# Shaping a minibinder for L-threonylcarbamoyladenylate synthase

The target is L-threonylcarbamoyladenylate synthase from a Spirochaetales bacterium, an enzyme of tRNA modification. The site is built mostly from strands and loops, mixing hydrophobic side chains with basic residues and accessible backbone.

Target sequence, possibly a single domain: MVVEKSDPNSLPLIANHLKGGDLVIMPCDTIYGIVGVVDLSLAKLNQLKGRGGEKHFIQLVTLEMANSIARCPIDEAILSLWPAPLTVIVADIWGGTTAIRVPADAFLIALLELVGKPLYTTSVNLTGEPFLNAFDQIYGAFKAKVSLFVRGEIGENSLPSTILDTSGDKYKIIRQGSLDLSDIIIHNIRD

Starting binder, 65 residues: DLTEEDLEELYEFLLERFDEEIAKRIFENFLEYASKVDGKEYLENLMSFIDTEDGKEQIEDILFN

Backbone model:
């Protein structure tokens, strides 16, 4: 099924599909993504991507959800920057690391609130293959594997994310994007 | 600043871990964001992240998503 992002009925339809444990391919805040509810969709997402074992995809979250994933409380200096083009890698409650983002995109925020749970997002590709970002190519490649496709624009003003790794003893900027972190002091983990 | 040798090291590092098309895309993303005095730090941070247990599997998504 294909729906237009601009359709006022798209958002509740997407939310209901996600809550049912299904995957949705949709325009996200940077590129088209494969989206699913955290935990509920993990097996389907791993099978679709061709990945074996346990995998941690980027999680789109609200501020309220963010600390539920991190093993230690997220630094208030970081929380105060979100929503923003900022991806933070945390030591997670599962013994590994997870990348999280509180998106500034109003559509994604509204979707997160309707669903009430964190959402995986990953590039539209099989593992090891280049990602697709043109709707017709995406639909052609994935129409037999995914039941709901959202057609729409990624925002023209989308900004590249700054990527900050907070999982070790010191914070590391993995990529300096549009958000300047010069006011955040790189330091050892508290205590 | 970054030398040609540093960039060759990064590209070889990426080719050892990813297929050529993905390695090229990660490399091009690095070049887009590394332009000044901080380039060696970016190089070291990127390579060390990719060599973590989760980092290799996450890097494509976190750079492009």
């Amino acid at each position: 099924m294909v729906v237009e992002k601009s359709d006022p009925n798209s958002l509740p339809l997407i939310a209901n599909h996600l809550k049912g444990g299904d995957l949705v391919i949709m325009p996200c805040d940077t590129i088209y993504g494969i989206v699913g509810v955290v935990d509920l969709s993990l097996a389907k997402l791993n099978q679709l991507k061709g990945r074996g074992g346990e995998k941690h995809f980027i999680q789109l979250v609200t501020l309220e959800m963010a600390n539920s994933i991190a093993r230690c409380p997220i630094d208030e200096a970081i929380l105060s920057l979100w929503p923003a083009p900022l991806t933070v890698i945390v030591a997670d409650i599962w013994g590994g690391t997870t990348a999280i983002r509180v998106p500034a995109d109003a559509f994604l925020i509204a979707l997160l609130e309707l669903v009430g749970k964190p959402l995986y997002t990953t590039s539209v590709n099989l593992t090891g293959e280049p990602f697709l970002n043109a709707f017709d190519q995406i639909y052609g490649a994935f129409k037999a594997k995914v039941s709901l496709f959202v057609r729409g624009e990624i925002g023209e003003n989308s900004l590249p994310s700054t990527i900050l790794d907070t999982s070790g003893d010191k914070y590391k900027i993995i990529r300096q994007g549009s958000l300047d972190l010069s006011d955040i002091i790189i330091h050892n983990i508290r205590d | 600043d970054l030398t040609e040798e540093d960039l060759e090291e990064l590209y070889e590092f990426l080719l050892e871990r990813f297929d050529e098309e993905i390695a090229k895309r990660i490399f091009e993303n690095f070049l887009e964001y590394a332009s000044k005095v901080d380039g060696k730090e970016y190089l070291e941070n990127l390579m060390s992240f990719i060599d973590t247990e989760d980092g290799k599997e996450q890097i494509e998504d976190i750079l492009f998503n």

The structures and binding effects here are model predictions, so experiments could tell a different story. Each mutant is built on, and compared with, the best design so far, called the incumbent.

## The helical face and the C-terminal tail

Y42L/F64I changes binder Tyr42, which lies against target Ile174 and Arg175, and binder Phe64, which rests on target Phe131. Applied to the starting design, the pair is predicted to be binding-neutral and is not kept. Leu42 shifts to target Ile173, while Ile64 touches target Ile31 and Phe131. Smaller hydrophobic groups seem adequate at this stage.

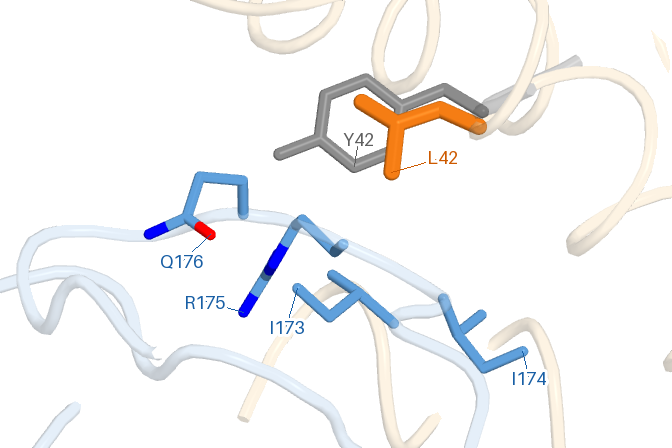
Y42L near target Ile173, Ile174, Arg175 and Gln176, with the old side chain gray, the new one orange and target residues blue. Here and below, any dashes link polar atoms that lie close in one sampled model; the discussion ignores those that don't recur across predictions.

Y33G removes a ring on binder helix 2 that contacts target Pro160, Arg175 and Gly177. With this substitution, affinity will probably increase, and the mutant becomes the incumbent. Gly33 only grazes target Gln176, so new contacts don't explain the gain. Possibly the ring crowds the target's loop, and removing it lets the binder settle.

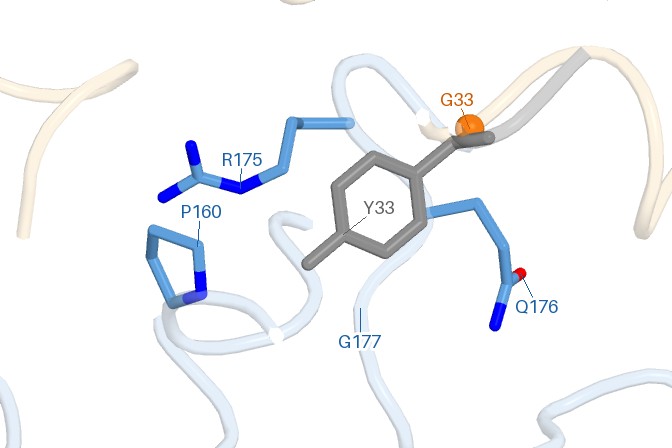
Y33G beside target Pro160, Arg175, Gln176 and Gly177.

I62N/N65Q alters binder Ile62, which touches target Ile58 and Ile163, and the terminal Asn65, now against target Ile31 and Ile58. The predicted outcome for target engagement is an improvement, and both substitutions carry forward. Asn62 keeps the target Ile58 contact. Gln65 hydrogen-bonds to target Thr121 and the Tyr32 backbone, while its own backbone bonds to target Arg101 and Ser161. The longer amide plausibly reaches more partners, though neither substitution is tested alone.

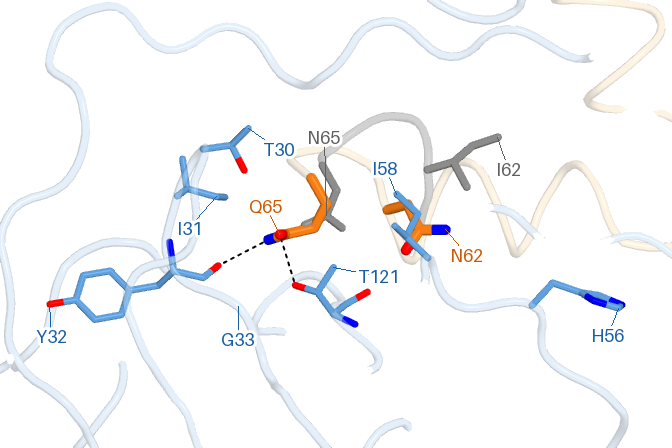
I62N/N65Q among target Ile31, Tyr32, His56, Ile58 and Thr121.

G33L/N62M enlarges binder Gly33, near target Gln176, and replaces binder Asn62, against target Ile58. This mutant is predicted to be strongly affinity-lowering and is dropped. Leu33 meets target Ile173, Arg175 and Gln176, and Met62 reaches target Ile163. However, binder Lys36 and Tyr42 lose their hydrogen bonds to the backbone of target Gly177 and Gln176, respectively. That fits the idea of crowding at position 33, but Met62 may share the blame.

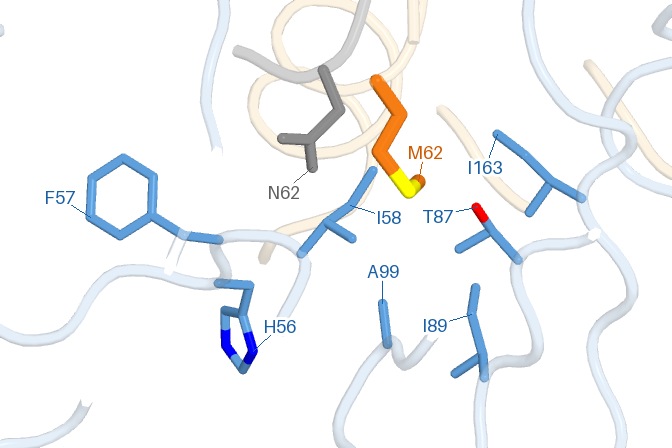
N62M among target His56, Phe57, Ile58, Ile89 and Ile163.

L63V/F64G trims the binder's tail, where the Leu63 backbone bonds to target Ser123 and Arg175, and Phe64 covers target Ile31 and Phe131. The predicted effect on binding is essentially none, so the incumbent stays. Gly64 makes only glancing contacts, but Val63 and binder Arg25 now touch target Phe131, perhaps compensating for the missing ring.

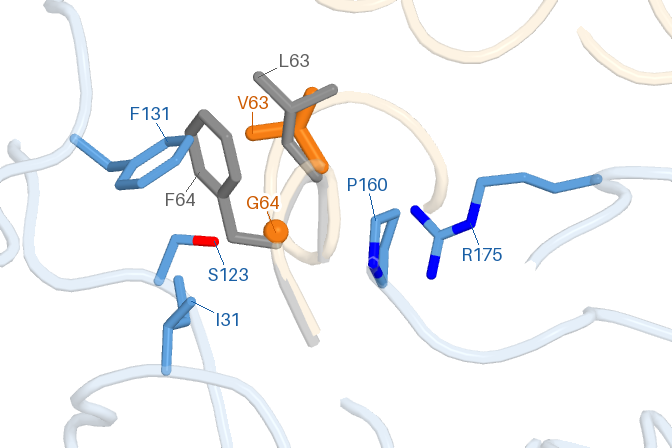
L63V/F64G near target Ile31, Ser123, Phe131 and Arg175.

Q65M replaces the binder amide that bonds to target Tyr32 and Thr121. Predicted affinity afterward is about unchanged, and Gln65 is retained. Met65 nestles against target Ile31 and the stretch from Thr121 to Ser123, keeping its backbone bonds to target Arg101 and Ser161. Nonpolar contact can apparently stand in for the side-chain hydrogen bonds.

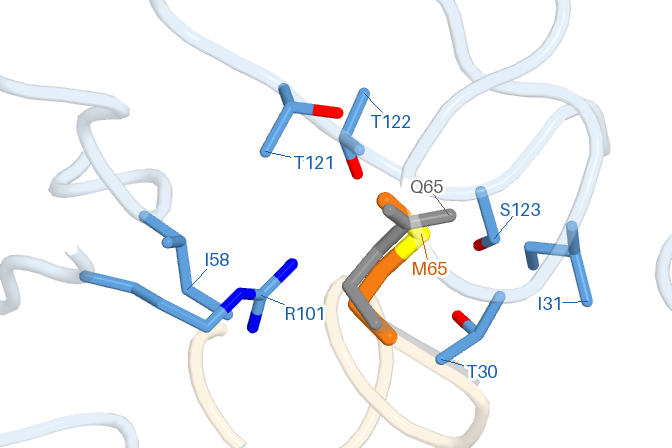
Q65M near target Ile31, Arg101, Thr121, Thr122 and Ser123.

## The hydrophobic patch and the basic edge

F49M/D61M changes binder Phe49, seated on target Ile89 and Ile174, and binder Asp61, which forms salt bridges with target Lys49 and Arg51. Applied to the incumbent, the pair is predicted to disfavor binding and is discarded. Met49 retains only target Ile174, and Met61 only target Phe57. Lost hydrophobic coverage and lost charge pairing are both plausible causes.

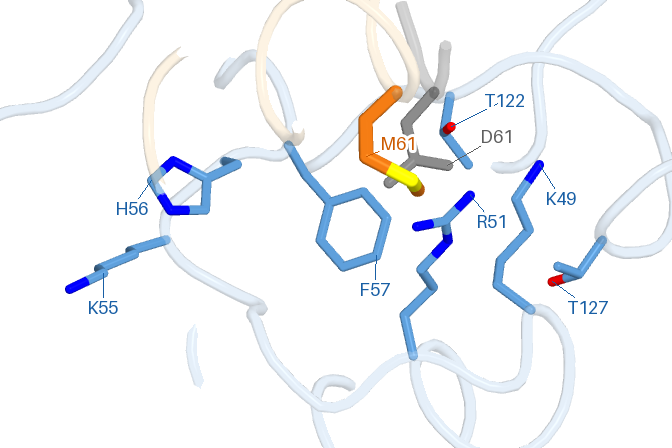
D61M near target Lys49, Arg51, His56, Phe57 and Thr122.

F49M alone replaces that same binder ring over target Ile89 and Ile174. Here affinity will probably fall sharply, so Phe49 stays. Methionine again misses target Ile89, suggesting that a flexible chain cannot cover this patch as a broad ring does. Since the single mutant fares worse than the double, the previous loss cannot be pinned on D61M.

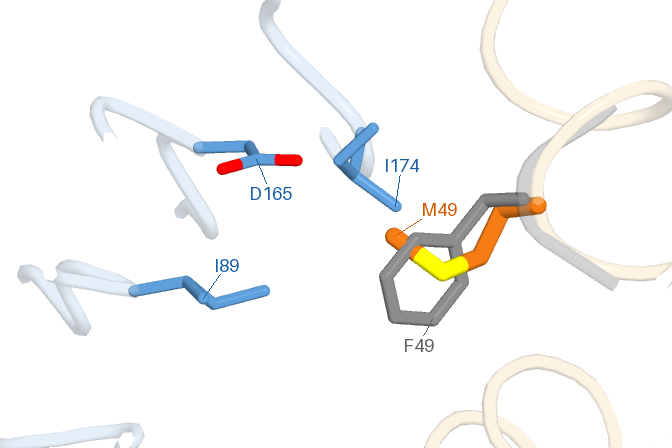
F49M beside target Ile89, Asp165 and Ile174.

Y42D/F64S makes two binder aromatics small and polar. Tyr42 now lies along target Ile173, Arg175 and Gln176, bonding to the Gln176 backbone, and Phe64 covers target Ile31 and Phe131. The computed outcome for engagement is a loss, and the pair is set aside. Ser64 keeps those neighbors and bonds to target Ser123. Asp42 hardly reaches the target, and binder Lys36 and Val37 let go of target Gln176, making position 42 the likelier culprit.

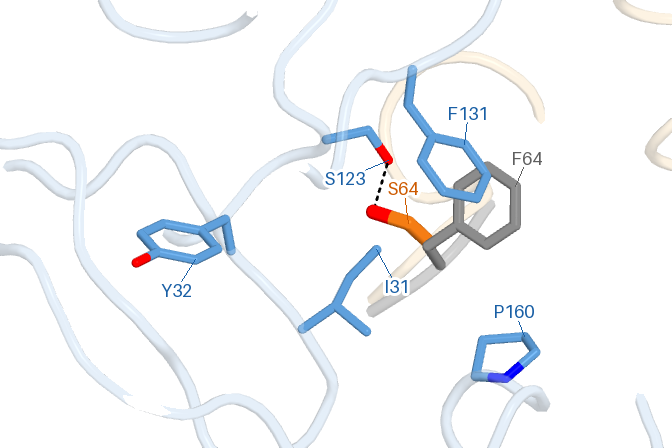
F64S near target Ile31, Tyr32, Ser123 and Phe131.

E57D shortens an acid on binder helix 4 that pairs with target Arg51. The mutant is predicted to be affinity-preserving and is not adopted. Asp57 keeps that salt bridge and adds one to target Lys55, so either acid seems to suit this basic edge.

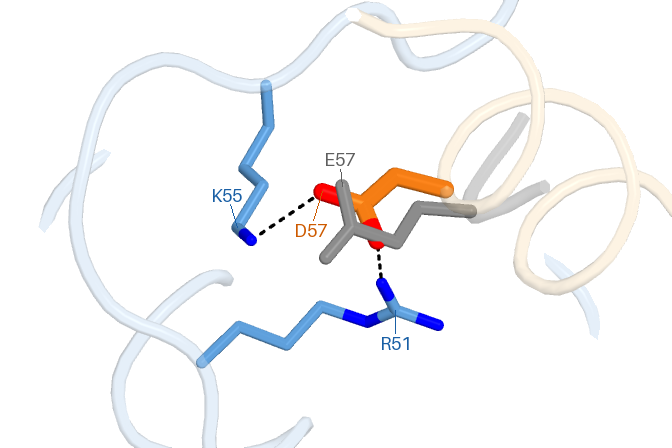
E57D beside target Arg51 and Lys55.

E57D/F64G shortens the same binder acid at target Arg51 and removes the binder ring on target Ile31 and Phe131. The predicted effect is favorable, and this mutant becomes the incumbent. Asp57 holds target Arg51 and touches target His56, while the Gly64 backbone bonds to target Thr30 and Ser123. Binder Glu60 also gains a salt bridge to target Arg51, and binder Arg25 meets target Phe131. Glycine may let the tail fit more closely. Still, E57D alone and F64G alongside L63V are both neutral, so the benefit appears to depend on context.

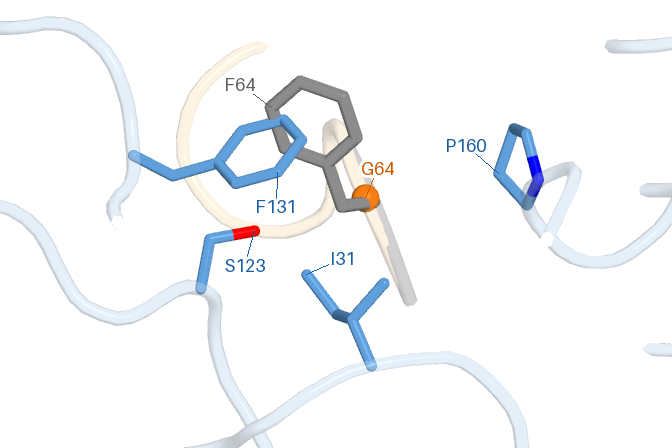
F64G near target Ile31, Ser123, Phe131 and Pro160.

## Where helices 2 and 3 meet the target

E32A/Y42M changes binder Glu32, against target Leu159, and binder Tyr42, along target Ile173, Arg175 and Gln176. Predicted affinity after these substitutions is reduced, and neither is kept. Both new side chains only brush the target, and the hydrogen bond to the target Gln176 backbone disappears. Either loss could be responsible.

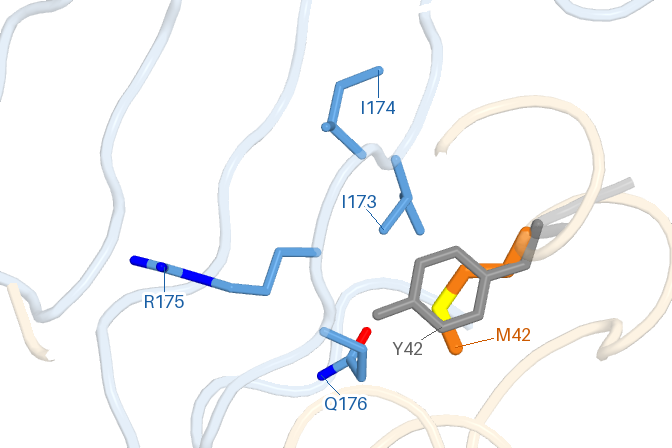
Y42M near target Ile173, Ile174, Arg175 and Gln176.

R25I/E41V replaces binder Arg25, on target Phe131, and binder Glu41, salt-bridged to target Lys170. On the incumbent, the pair is predicted to be binding-neutral and is left behind. Ile25 moves to target Pro130, while Val41 has no lasting contact. The salt bridge seems dispensable, perhaps because water competes for those charges.

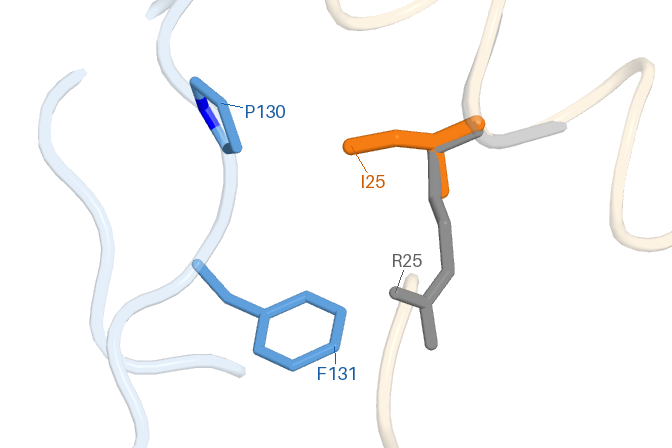
R25I beside target Pro130 and Phe131.

R25Q/I50V changes the same binder arginine on target Phe131, plus binder Ile50, which has no persistent target contact. Affinity will probably stay put, so the incumbent stands. Gln25 still leans on target Phe131, and Val50 stays clear of the target. A positive charge appears unnecessary at position 25.

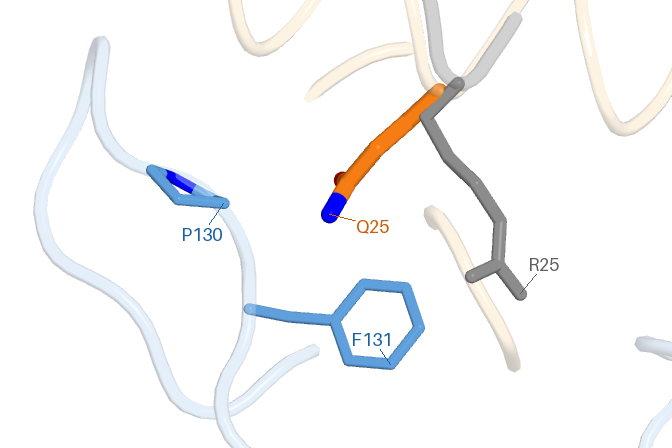
R25Q beside target Pro130 and Phe131.

Y42H swaps only the binder tyrosine spanning target Ile173, Arg175 and Gln176. The modelled outcome is a loss of engagement, and Tyr42 remains. His42 touches target Ile173 and bonds to the target Ile174 backbone, but gives up Arg175 and Gln176. Tyrosine's reach probably matters. Leucine may be tolerated in the starting design because Tyr42 has not yet engaged target Gln176 there.

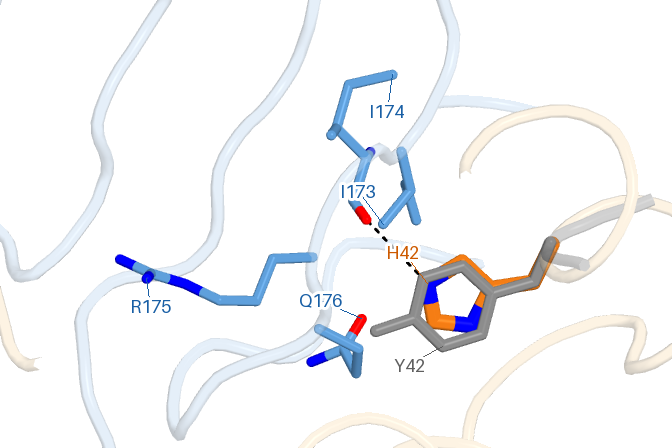
Y42H near target Ile173, Ile174, Arg175 and Gln176.

K36R/F49I changes binder Lys36, which touches target Gln176 and bonds to the target Gly177 backbone, and binder Phe49, on target Ile89 and Ile174. The mutant is predicted to be affinity-lowering and is not taken up. Arg36 preserves the lysine's contacts and adds a salt bridge to target Asp180. Ile49, like methionine, loses target Ile89, which makes it the likelier cause, although the pair is not separated.

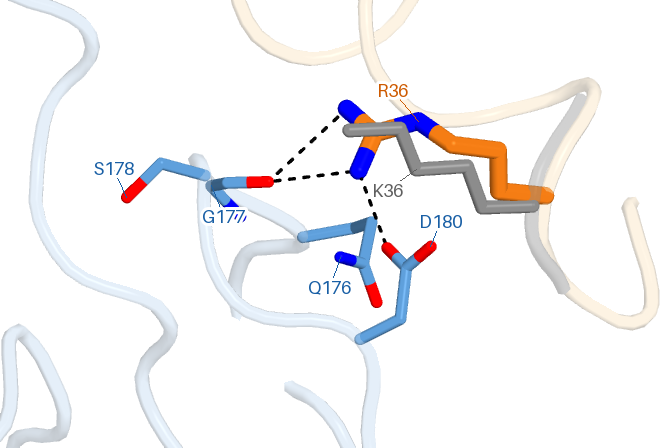
K36R near target Gln176, Gly177, Ser178 and Asp180.

## What this target wants

The best design carries Y33G/E57D/I62N/F64G/N65Q. It is predicted to bind far better than the start, with a confidently modelled interface.

Final binder: DLTEEDLEELYEFLLERFDEEIAKRIFENFLEGASKVDGKEYLENLMSFIDTEDGKDQIEDNLGQ

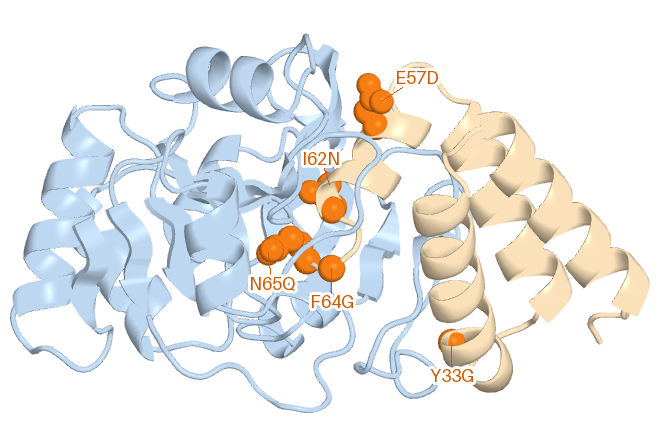
The whole final complex, with the target pale blue, the binder pale orange and side chains that differ from the start as orange spheres.

The predictions favor two aromatic anchors on binder helix 3: Phe49 across target Ile89 and Ile174, and Tyr42 reaching from target Ile173 to the Gln176 backbone. Nearby, they prefer glycine to tyrosine at binder position 33, possibly leaving room for binder Lys36 and Tyr42 to engage the target's loop.

On helix 4, the favored design presents Asp57, Glu60 and Asp61 to target Arg51, though the need for each charge is unproven. Asn62 leads into a tail held largely through its backbone, bonding to target Thr30, Arg101, Ser123, Ser161 and Arg175. Glycine suits binder position 64 in combination with Asp57, and either glutamine or methionine serves at 65. Binder positions 25, 41 and 50 look tolerant.

The models argue against replacing Phe49 with an aliphatic side chain, shortening Tyr42 once it engages target Gln176, or adding hydrophobic bulk at binder positions 33 and 62 together. An extra contact elsewhere does not reliably make up for any of these.